Client: What surface of the target does this binder cover?

Consultant: The target is an S-layer homology domain-containing protein from Paenibacillus sp. yr247. The binder, a helical miniprotein of 79 residues, lies across a patch of helices and loops where aromatic side chains mix with charged ones. All structures and binding effects discussed here are inferred by computation, not observed in experiments.

Client: The target sequence is: MHYAPKSKLSYAEAVQIIVKAFHLTFDKLRLFKLPNASNFYPNVMNDAWYSNSFIIAHFNGVVIPKDVNPSSTITREQFTKLLIPVLGRKYNLPMIKISANVKDQDQITPDIESFALRLIHYRITELDKDGNFLPKNELTRGEATTWVYNALHVTSAQKPSLSDKVTVSIEDE

The starting binder is: DDDDEEEELEAMERELRQWLANLRRNRKKGLETYAKSLRAQGESPAAAAALLAELRAIYNDMIRDVKARLREVLRRRRQ

Predicted starting complex, target first:
């Protein structure tokens, strides 16, 4: 939350924030050869400054669109989709059904809706004065770092488990 | 079956050394590329320096992890 708080945040920068904040690493990759990032994300060049963060994020269960444009500015709902699944898996939070009174809920992309409701329920951010989430608005760097700080405080109230060795399990597929 | 294990360890060592070289090269190129992007965005020198330090730390962590895996492979080959 300290530097460049009003700057727009690229998707690549958002992924890097998540990787750093949750200390995601290679520990569970069981690989001795670096995968090509472009095999998972065609628009992520293997030699781009962000490519290794995308690889780490991918194998740690961060949900990134296959066709992501890494240079595009990330929206509030897009960052929600990066943040909430990681929060739930890393700290074993229950995936319970949550309701919140969000006036513009119908503007949230359907597969992100449940994550946005969790975001509000955990008070990671507040609705505006009109009860809106504003899912398509661009997220600033300051907002992103604030959301991460708040998310980490939700999890700090949870007793750490053995699975908090800072890795998200890689699902079979 | 010692030959199969030795061949596997040799392949692992070769791939880990290549991975380490790639990380070092990508760290250098990545810091240069990101610095240019931050300048183009108009970031202040102090903000850019902090963001570049964060990227360098991510790379250094990855390099440390790969070096640890390489040390383990080398230890096994000495047995």
């Amino acid at each position: 939350m300290h530097y460049a708080p009003k700057s727009k945040l690229s998707y690549a920068e958002a992924v890097q924030i998540i990787v750093k904040a949750f200390h995601l690493t290679f520990d569970k990759l069981r690989l001795f050869k670096l995968p090509n990032a472009s095999n998972f994300y065609p628009n992520v060049m293997n030699d781009a400054w962000y490519s290794n963060s995308f690889i780490i994020a991918h194998f740690n269960g961060v949900v990134i669109p296959k066709d992501v444009n890494p240079s595009s500015t990330i929206t509030r709902e897009q960052f929600t989709k990066l943040l909430i699944p990681v929060l739930g898996r890393k700290y074993n939070l229950p995936m319970i059904k949550i309701s919140a009174n969000v006036k513009d809920q119908d503007q949230i992309t359907p597969d992100i809706e449940s994550f946005a409701l969790r975001l509000i329920h955990y008070r990671i951010t507040e609705l505006d004065k009109d009860g809106n989430f504003l899912p398509k608005n661009e997220l600033t760097r300051g907002e992103a770092t604030t959301w991460v700080y708040n998310a980490l405080h939700v999890t700090s109230a949870q007793k750490p488990s053995l699975s908090d060795k800072v890795t998200v399990s890689i699902e079979d597929e | 079956d010692d030959d199969d294990e030795e061949e596997e360890l040799e392949a692992m060592e070769r791939e880990l050394r290549q991975w380490l070289a790639n990380l070092r090269r990508n760290r250098k190129k990545g810091l240069e590329t990101y610095a240019k992007s931050l300048r183009a965005q108009g970031e202040s020198p102090a903000a850019a320096a902090a963001l570049l330090a964060e990227l360098r730390a991510i790379y250094n962590d990855m390099i440390r992890d790969v070096k640890a895996r390489l040390r383990e492979v080398l230890r096994r080959r000495r047995q």

Each step mutates the running best, initially this design. What does Y34M, in helix 1, do?

Consultant: Predicted affinity falls sharply. Binder Y34 hydrogen bonds to target E13 and rests against both E13 and W49. Methionine is hydrophobic but has neither the ring nor the hydroxyl, which may explain the loss. The variant has no reliable placement on the target, so its new contacts are unknown.

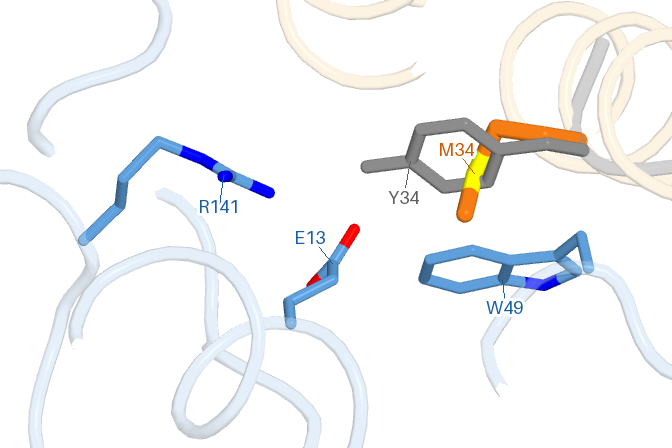
Y34M is overlaid on the earlier pose near target E13, W49 and R141, with the old side chain gray, the new one orange and target residues blue. In every panel, a dashed line is a polar contact in that particular model; the text follows the consensus of the predictions, so the two can differ.

Client: What about E43K/L51M, in the connecting loop and helix 2?

Consultant: Computed binding goes down a long way. Originally, binder E43 hydrogen bonds to target S7, and binder L51 sits against target Y3 and R141. The charge reversal near an arginine could be costly, as could the more flexible methionine, but no dependable complex emerges and the effects cannot be separated.

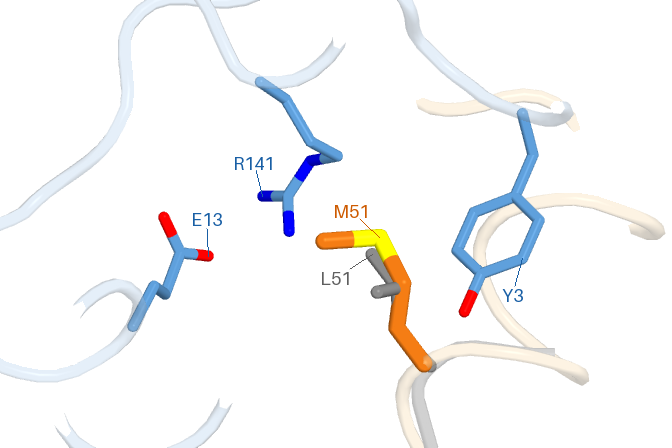
L51M is overlaid on the earlier pose beside target Y3, E13 and R141.

Client: How does Y34V fare?

Consultant: Predicted affinity decreases, though less than with methionine. Valine cannot supply the tyrosine's hydrogen bond to target E13 and is probably too short to cover target W49. Where this variant would sit is uncertain.

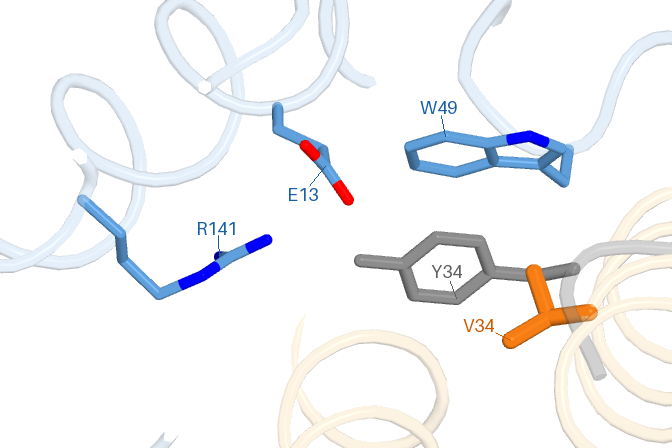
Y34V appears on the earlier pose with target E13, W49 and R141.

Client: And Y34F/R69W, with one mutation in each helix?

Consultant: The pair is predicted to impair binding severely, and its position on the target is unresolved. Phenylalanine keeps the ring but drops the hydroxyl that bonds to target E13. Binder R69 lies against target F26 and donates hydrogen bonds to the backbone of F26 and L31, an arrangement tryptophan is unlikely to reproduce. Either mutation, or both, could be responsible.

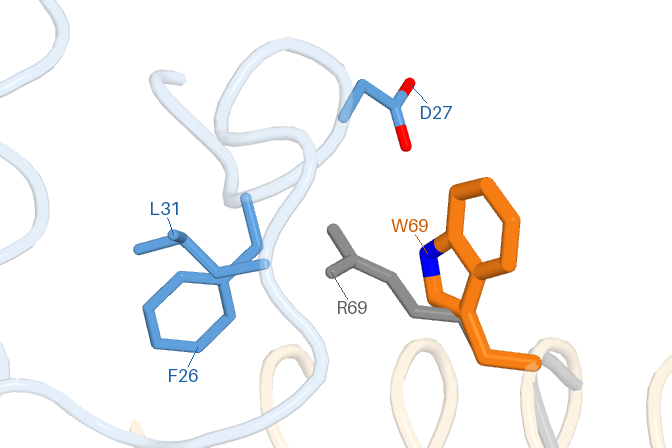
R69W is superimposed on the earlier pose near target F26, D27 and L31.

Client: What happens with A50P in helix 2?

Consultant: Predicted affinity is essentially unchanged. Proline touches target Y3 as alanine does, while binder R69 loses its packing against target F26. Proline often disrupts helices, but may be tolerated this early in one. The starting design remains the running best.

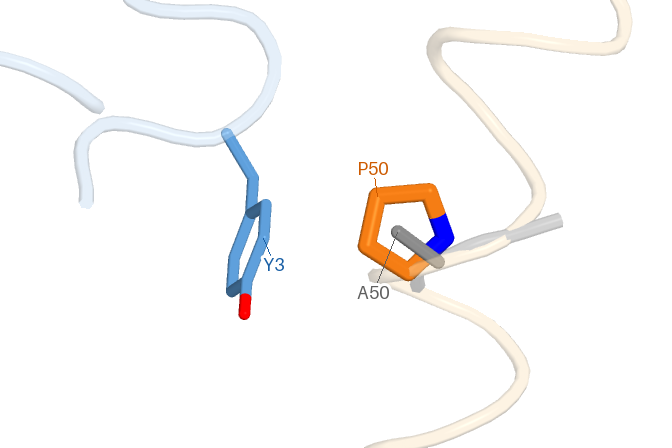
A50P is shown beside target Y3.

Client: What comes of E54Q/L55F, further along that helix?

Consultant: Computed binding goes down steeply. Binder E54 forms a salt bridge with target K20 and a hydrogen bond with target Y3, while binder L55 nestles against target W49. Glutamine removes the charge and phenylalanine adds bulk. With both changed and no trustworthy structure, neither can be singled out.

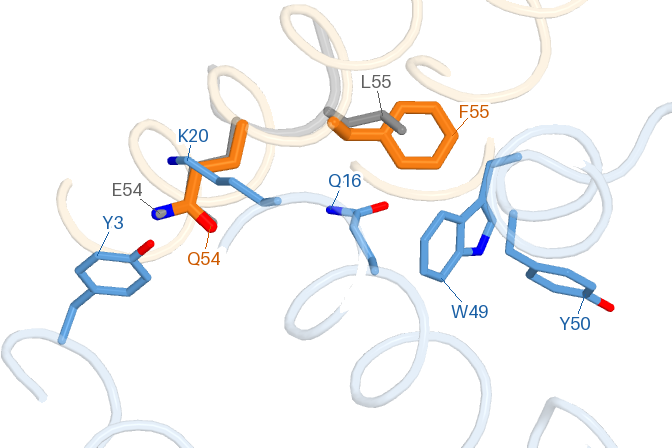
E54Q/L55F is overlaid on the earlier pose among target Y3, Q16, K20, W49 and Y50.

Client: What does Y34I give?

Consultant: A large fall in predicted affinity, with no settled binding geometry. Isoleucine, like methionine and valine, offers hydrophobic surface without a ring for target W49 or a hydroxyl for target E13. Hydrophobicity alone seems insufficient here, although the contacts do not explain why valine suffers least.

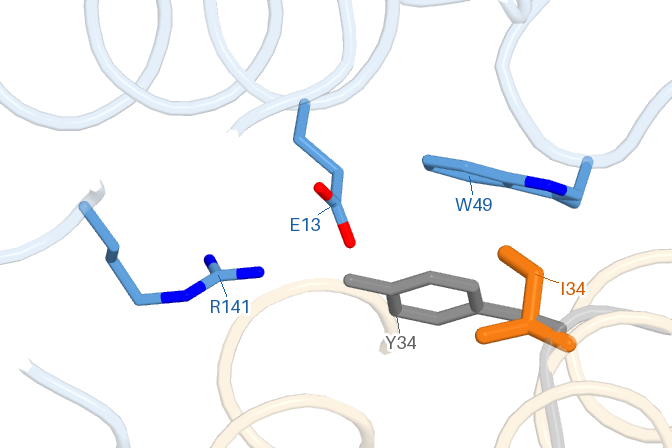
Y34I is placed on the earlier pose with target E13, W49 and R141.

Client: How about R69N on its own?

Consultant: It is predicted to impair binding. Asparagine can donate hydrogen bonds, but it is much shorter than arginine and probably cannot reach the backbone of target F26 and L31. That inference rests on the old contacts, since the new ones cannot be assigned.

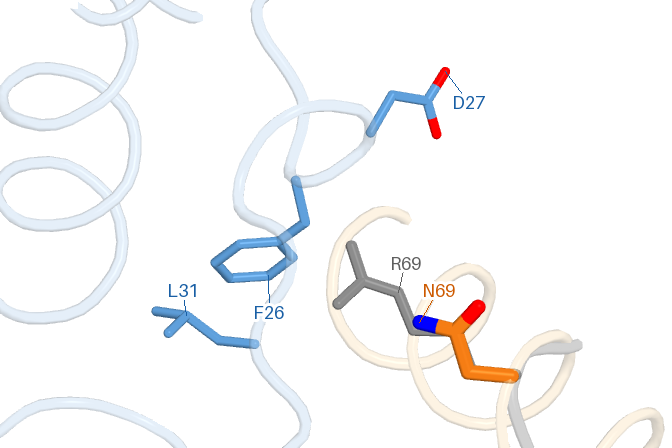
R69N appears on the earlier pose beside target F26, D27 and L31.

Client: The next step is N26Q/A50V, in helices 1 and 2. What is the result?

Consultant: Predicted affinity rises substantially, and this becomes the running best. Binder N26 only grazes target N46 and N52, whereas glutamine, longer by a methylene, hydrogen bonds to N52. Binder V50 keeps the contact with target Y3 using a larger hydrophobic group. The added reach is an appealing explanation, but either mutation may contribute.

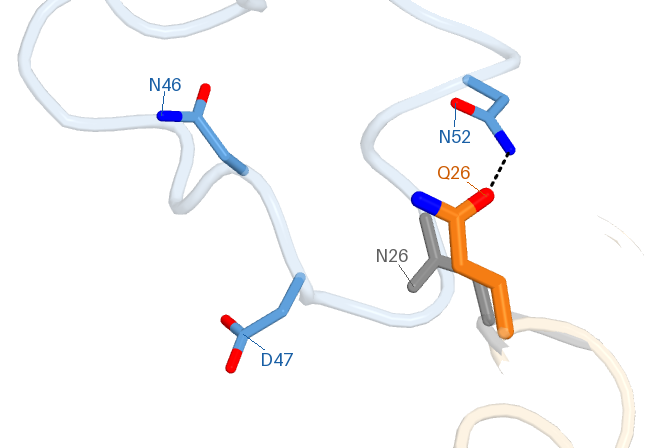
N26Q is shown with target N46, D47 and N52.

Client: On that background, what does L55Y do?

Consultant: Computed binding goes down heavily, leaving no credible pose. The binder's leucine fits against target W49, and tyrosine brings a larger, rigid ring with a polar tip. Crowding is plausible and would fit the earlier step containing L55F, though that step also changes a neighbor.

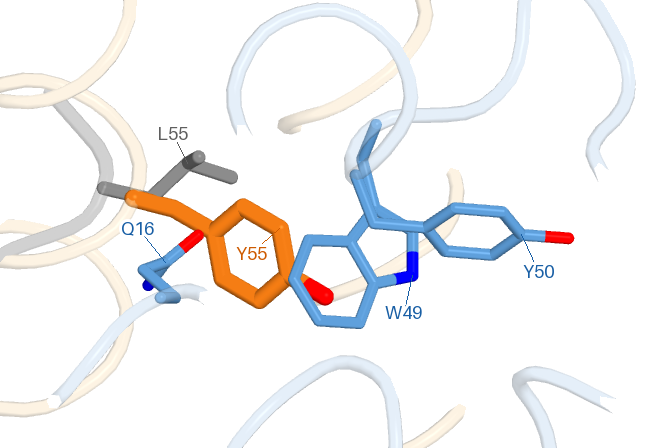
L55Y is overlaid on the earlier pose near target Q16, W49 and Y50.

Client: And L38T, late in helix 1?

Consultant: Predicted affinity decreases. Leucine only brushes target E13, and threonine makes no lasting contact at all. Elsewhere, binder D65 comes close to target D27, bringing negative charges together. That repulsion, or threonine's weaker preference for helices, may account for the result.

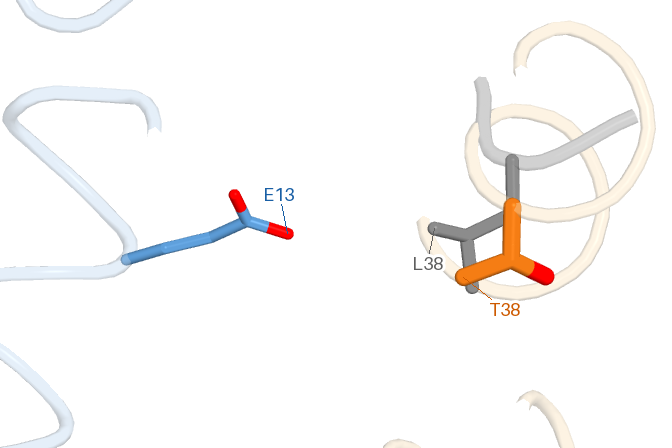
L38T is shown next to target E13.

Client: What about M12Q/L38K, both in helix 1?

Consultant: Computed binding goes up, so both join the running best. Binder Q12 lies against target F32, as methionine does. Binder K38 turns a marginal contact with target E13 into a salt bridge, although it also approaches the positive target R141. Target D47 gains a salt bridge from binder R25 and a hydrogen bond from binder Q26, while binder E43 loses its bond to target S7. The new polar contacts may outweigh the costs, but neither mutation is isolated.

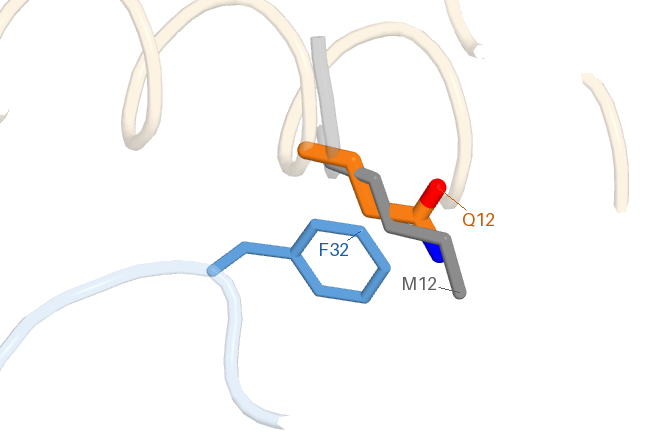
M12Q is shown against target F32.

Client: What is the effect of D65N in helix 2?

Consultant: Predicted affinity holds about level, and the mutation is not kept. The aspartate scarcely meets target F26, whereas asparagine contacts target F26 and D27 and hydrogen bonds to D27. The contacts look more favorable, so they do not explain the flat result.

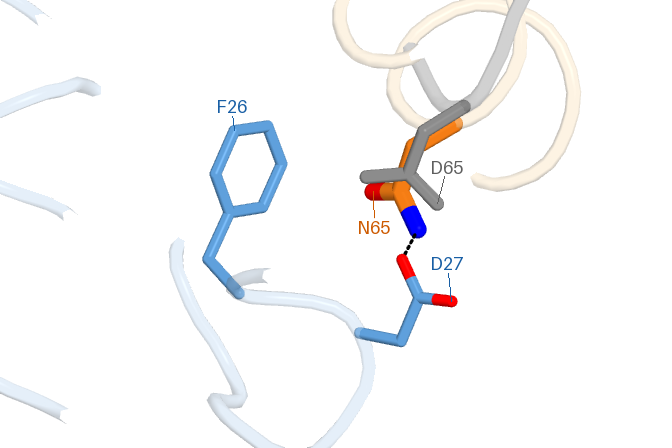
D65N is shown with target F26 and D27.

Client: And E43I in the loop?

Consultant: Computed binding stays much the same. In the running best, binder E43 only skims target A4 and S7, and isoleucine likewise skims S7. The salt bridge from binder R25 to target D47 disappears without an evident penalty. This loop side chain seems to contribute little at this stage, and the glutamate stays.

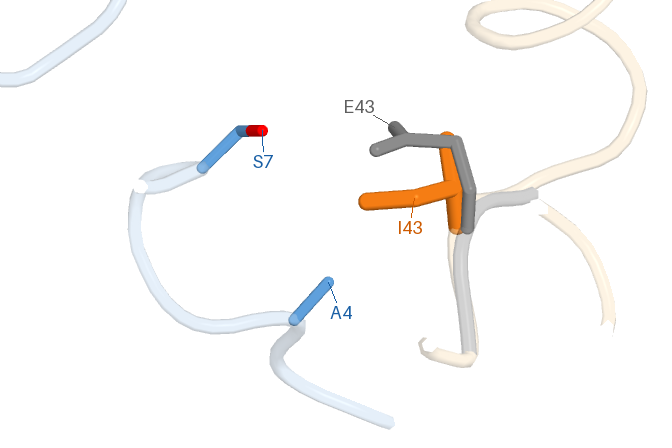
E43I is shown near target A4 and S7.

Client: How does I58F, in the middle of helix 2, turn out?

Consultant: It is predicted to improve binding and is carried forward. Isoleucine contacts target Q16 and K20, while phenylalanine spreads across target V19, K20 and S53. The broader ring probably fills the space between these target helices more fully. Binder E43 also regains its hydrogen bond to target S7.

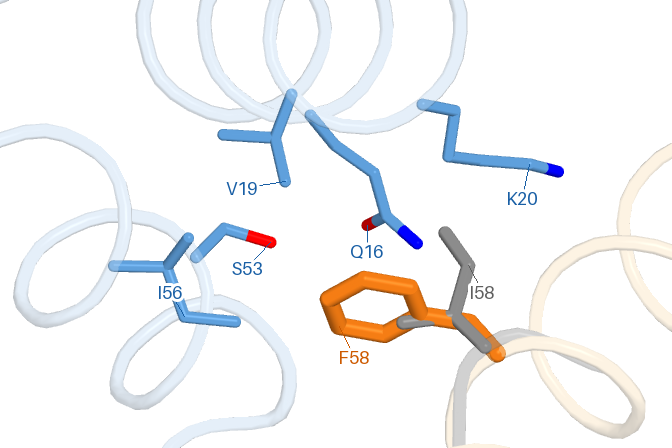
I58F is shown among target Q16, V19, K20, S53 and I56.

Client: What does E54V do, one helical turn away?

Consultant: Predicted affinity increases, giving a new running best. The glutamate's salt bridge to target K20 gives way to valine packing against target Q16 and K20, whose side chains have nonpolar stems. Nearby contacts shift too. Target R141 gains a salt bridge with binder E43 and a hydrogen bond with the backbone of binder A47, and binder L51 moves from target R141 to E13. Binder E43 releases target S7, and binder E15 releases target K33. The benefit may come from the valine's packing, the rearrangement, or both.

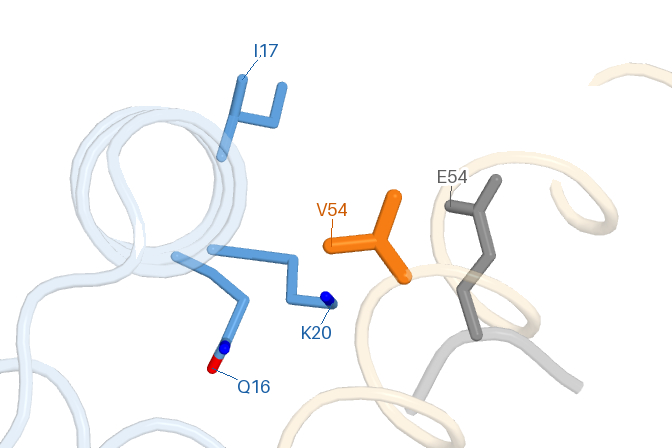
E54V is shown beside target Q16, I17 and K20.

Client: What about G30P/R69K, in helices 1 and 2?

Consultant: Predicted affinity falls drastically, and the variant cannot be placed with confidence. Binder G30 has only a glancing contact with target W49, but proline could distort the helix there. Binder R69 now bonds to the backbone of target F26, L29 and L31; lysine keeps the charge without arginine's broad array of donors. Either could explain the loss, and neither is kept.

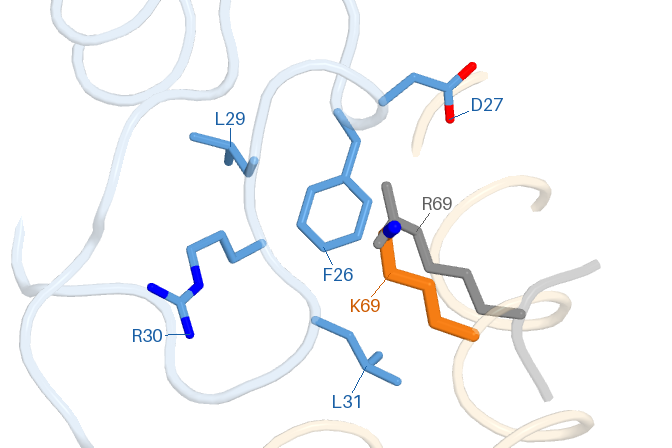
R69K is overlaid on the earlier pose with target F26, D27, L29, R30 and L31.

Client: Which design is best overall?

Consultant: The one carrying M12Q/N26Q/L38K/A50V/E54V/I58F. Its predicted affinity is far above that of the start, and its interface is modelled with confidence. Its sequence is: DDDDEEEELEAQERELRQWLANLRRQRKKGLETYAKSKRAQGESPAAAAVLLAVLRAFYNDMIRDVKARLREVLRRRRQ

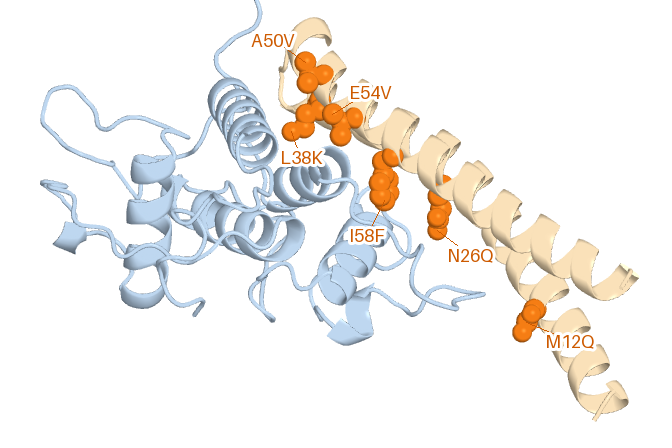
The whole final complex is shown with the target pale blue, the binder pale orange and side chains that differ from the start as orange spheres.

Client: So what does this target want from a binder?

Consultant: The predictions favor tyrosine at binder position 34, for target E13 and W49, and arginine at binder position 69, for the target loop backbone from F26 to L31. Along binder helix 2 they favor hydrophobic side chains of suitable size: valine at 54 against target Q16 and K20, leucine at 55 against target W49, and phenylalanine at 58 reaching target V19, S53 and I56.

They also favor long polar side chains in helix 1, with binder Q26 reaching target D47 and N52 and binder K38 pairing with target E13, though each arrives with a partner mutation. Binder W19 covers target F26 and the stretch from L31 to L34, and binder Y59 and M62 gather around target N52, but no step tests them.

The predictions argue against aliphatic replacements at binder position 34, threonine at 38, tyrosine at 55 and a short side chain at 69, and less certainly against proline at 30. An extra hydrogen bond does not always raise computed binding, and a salt bridge can be worth trading for nonpolar packing.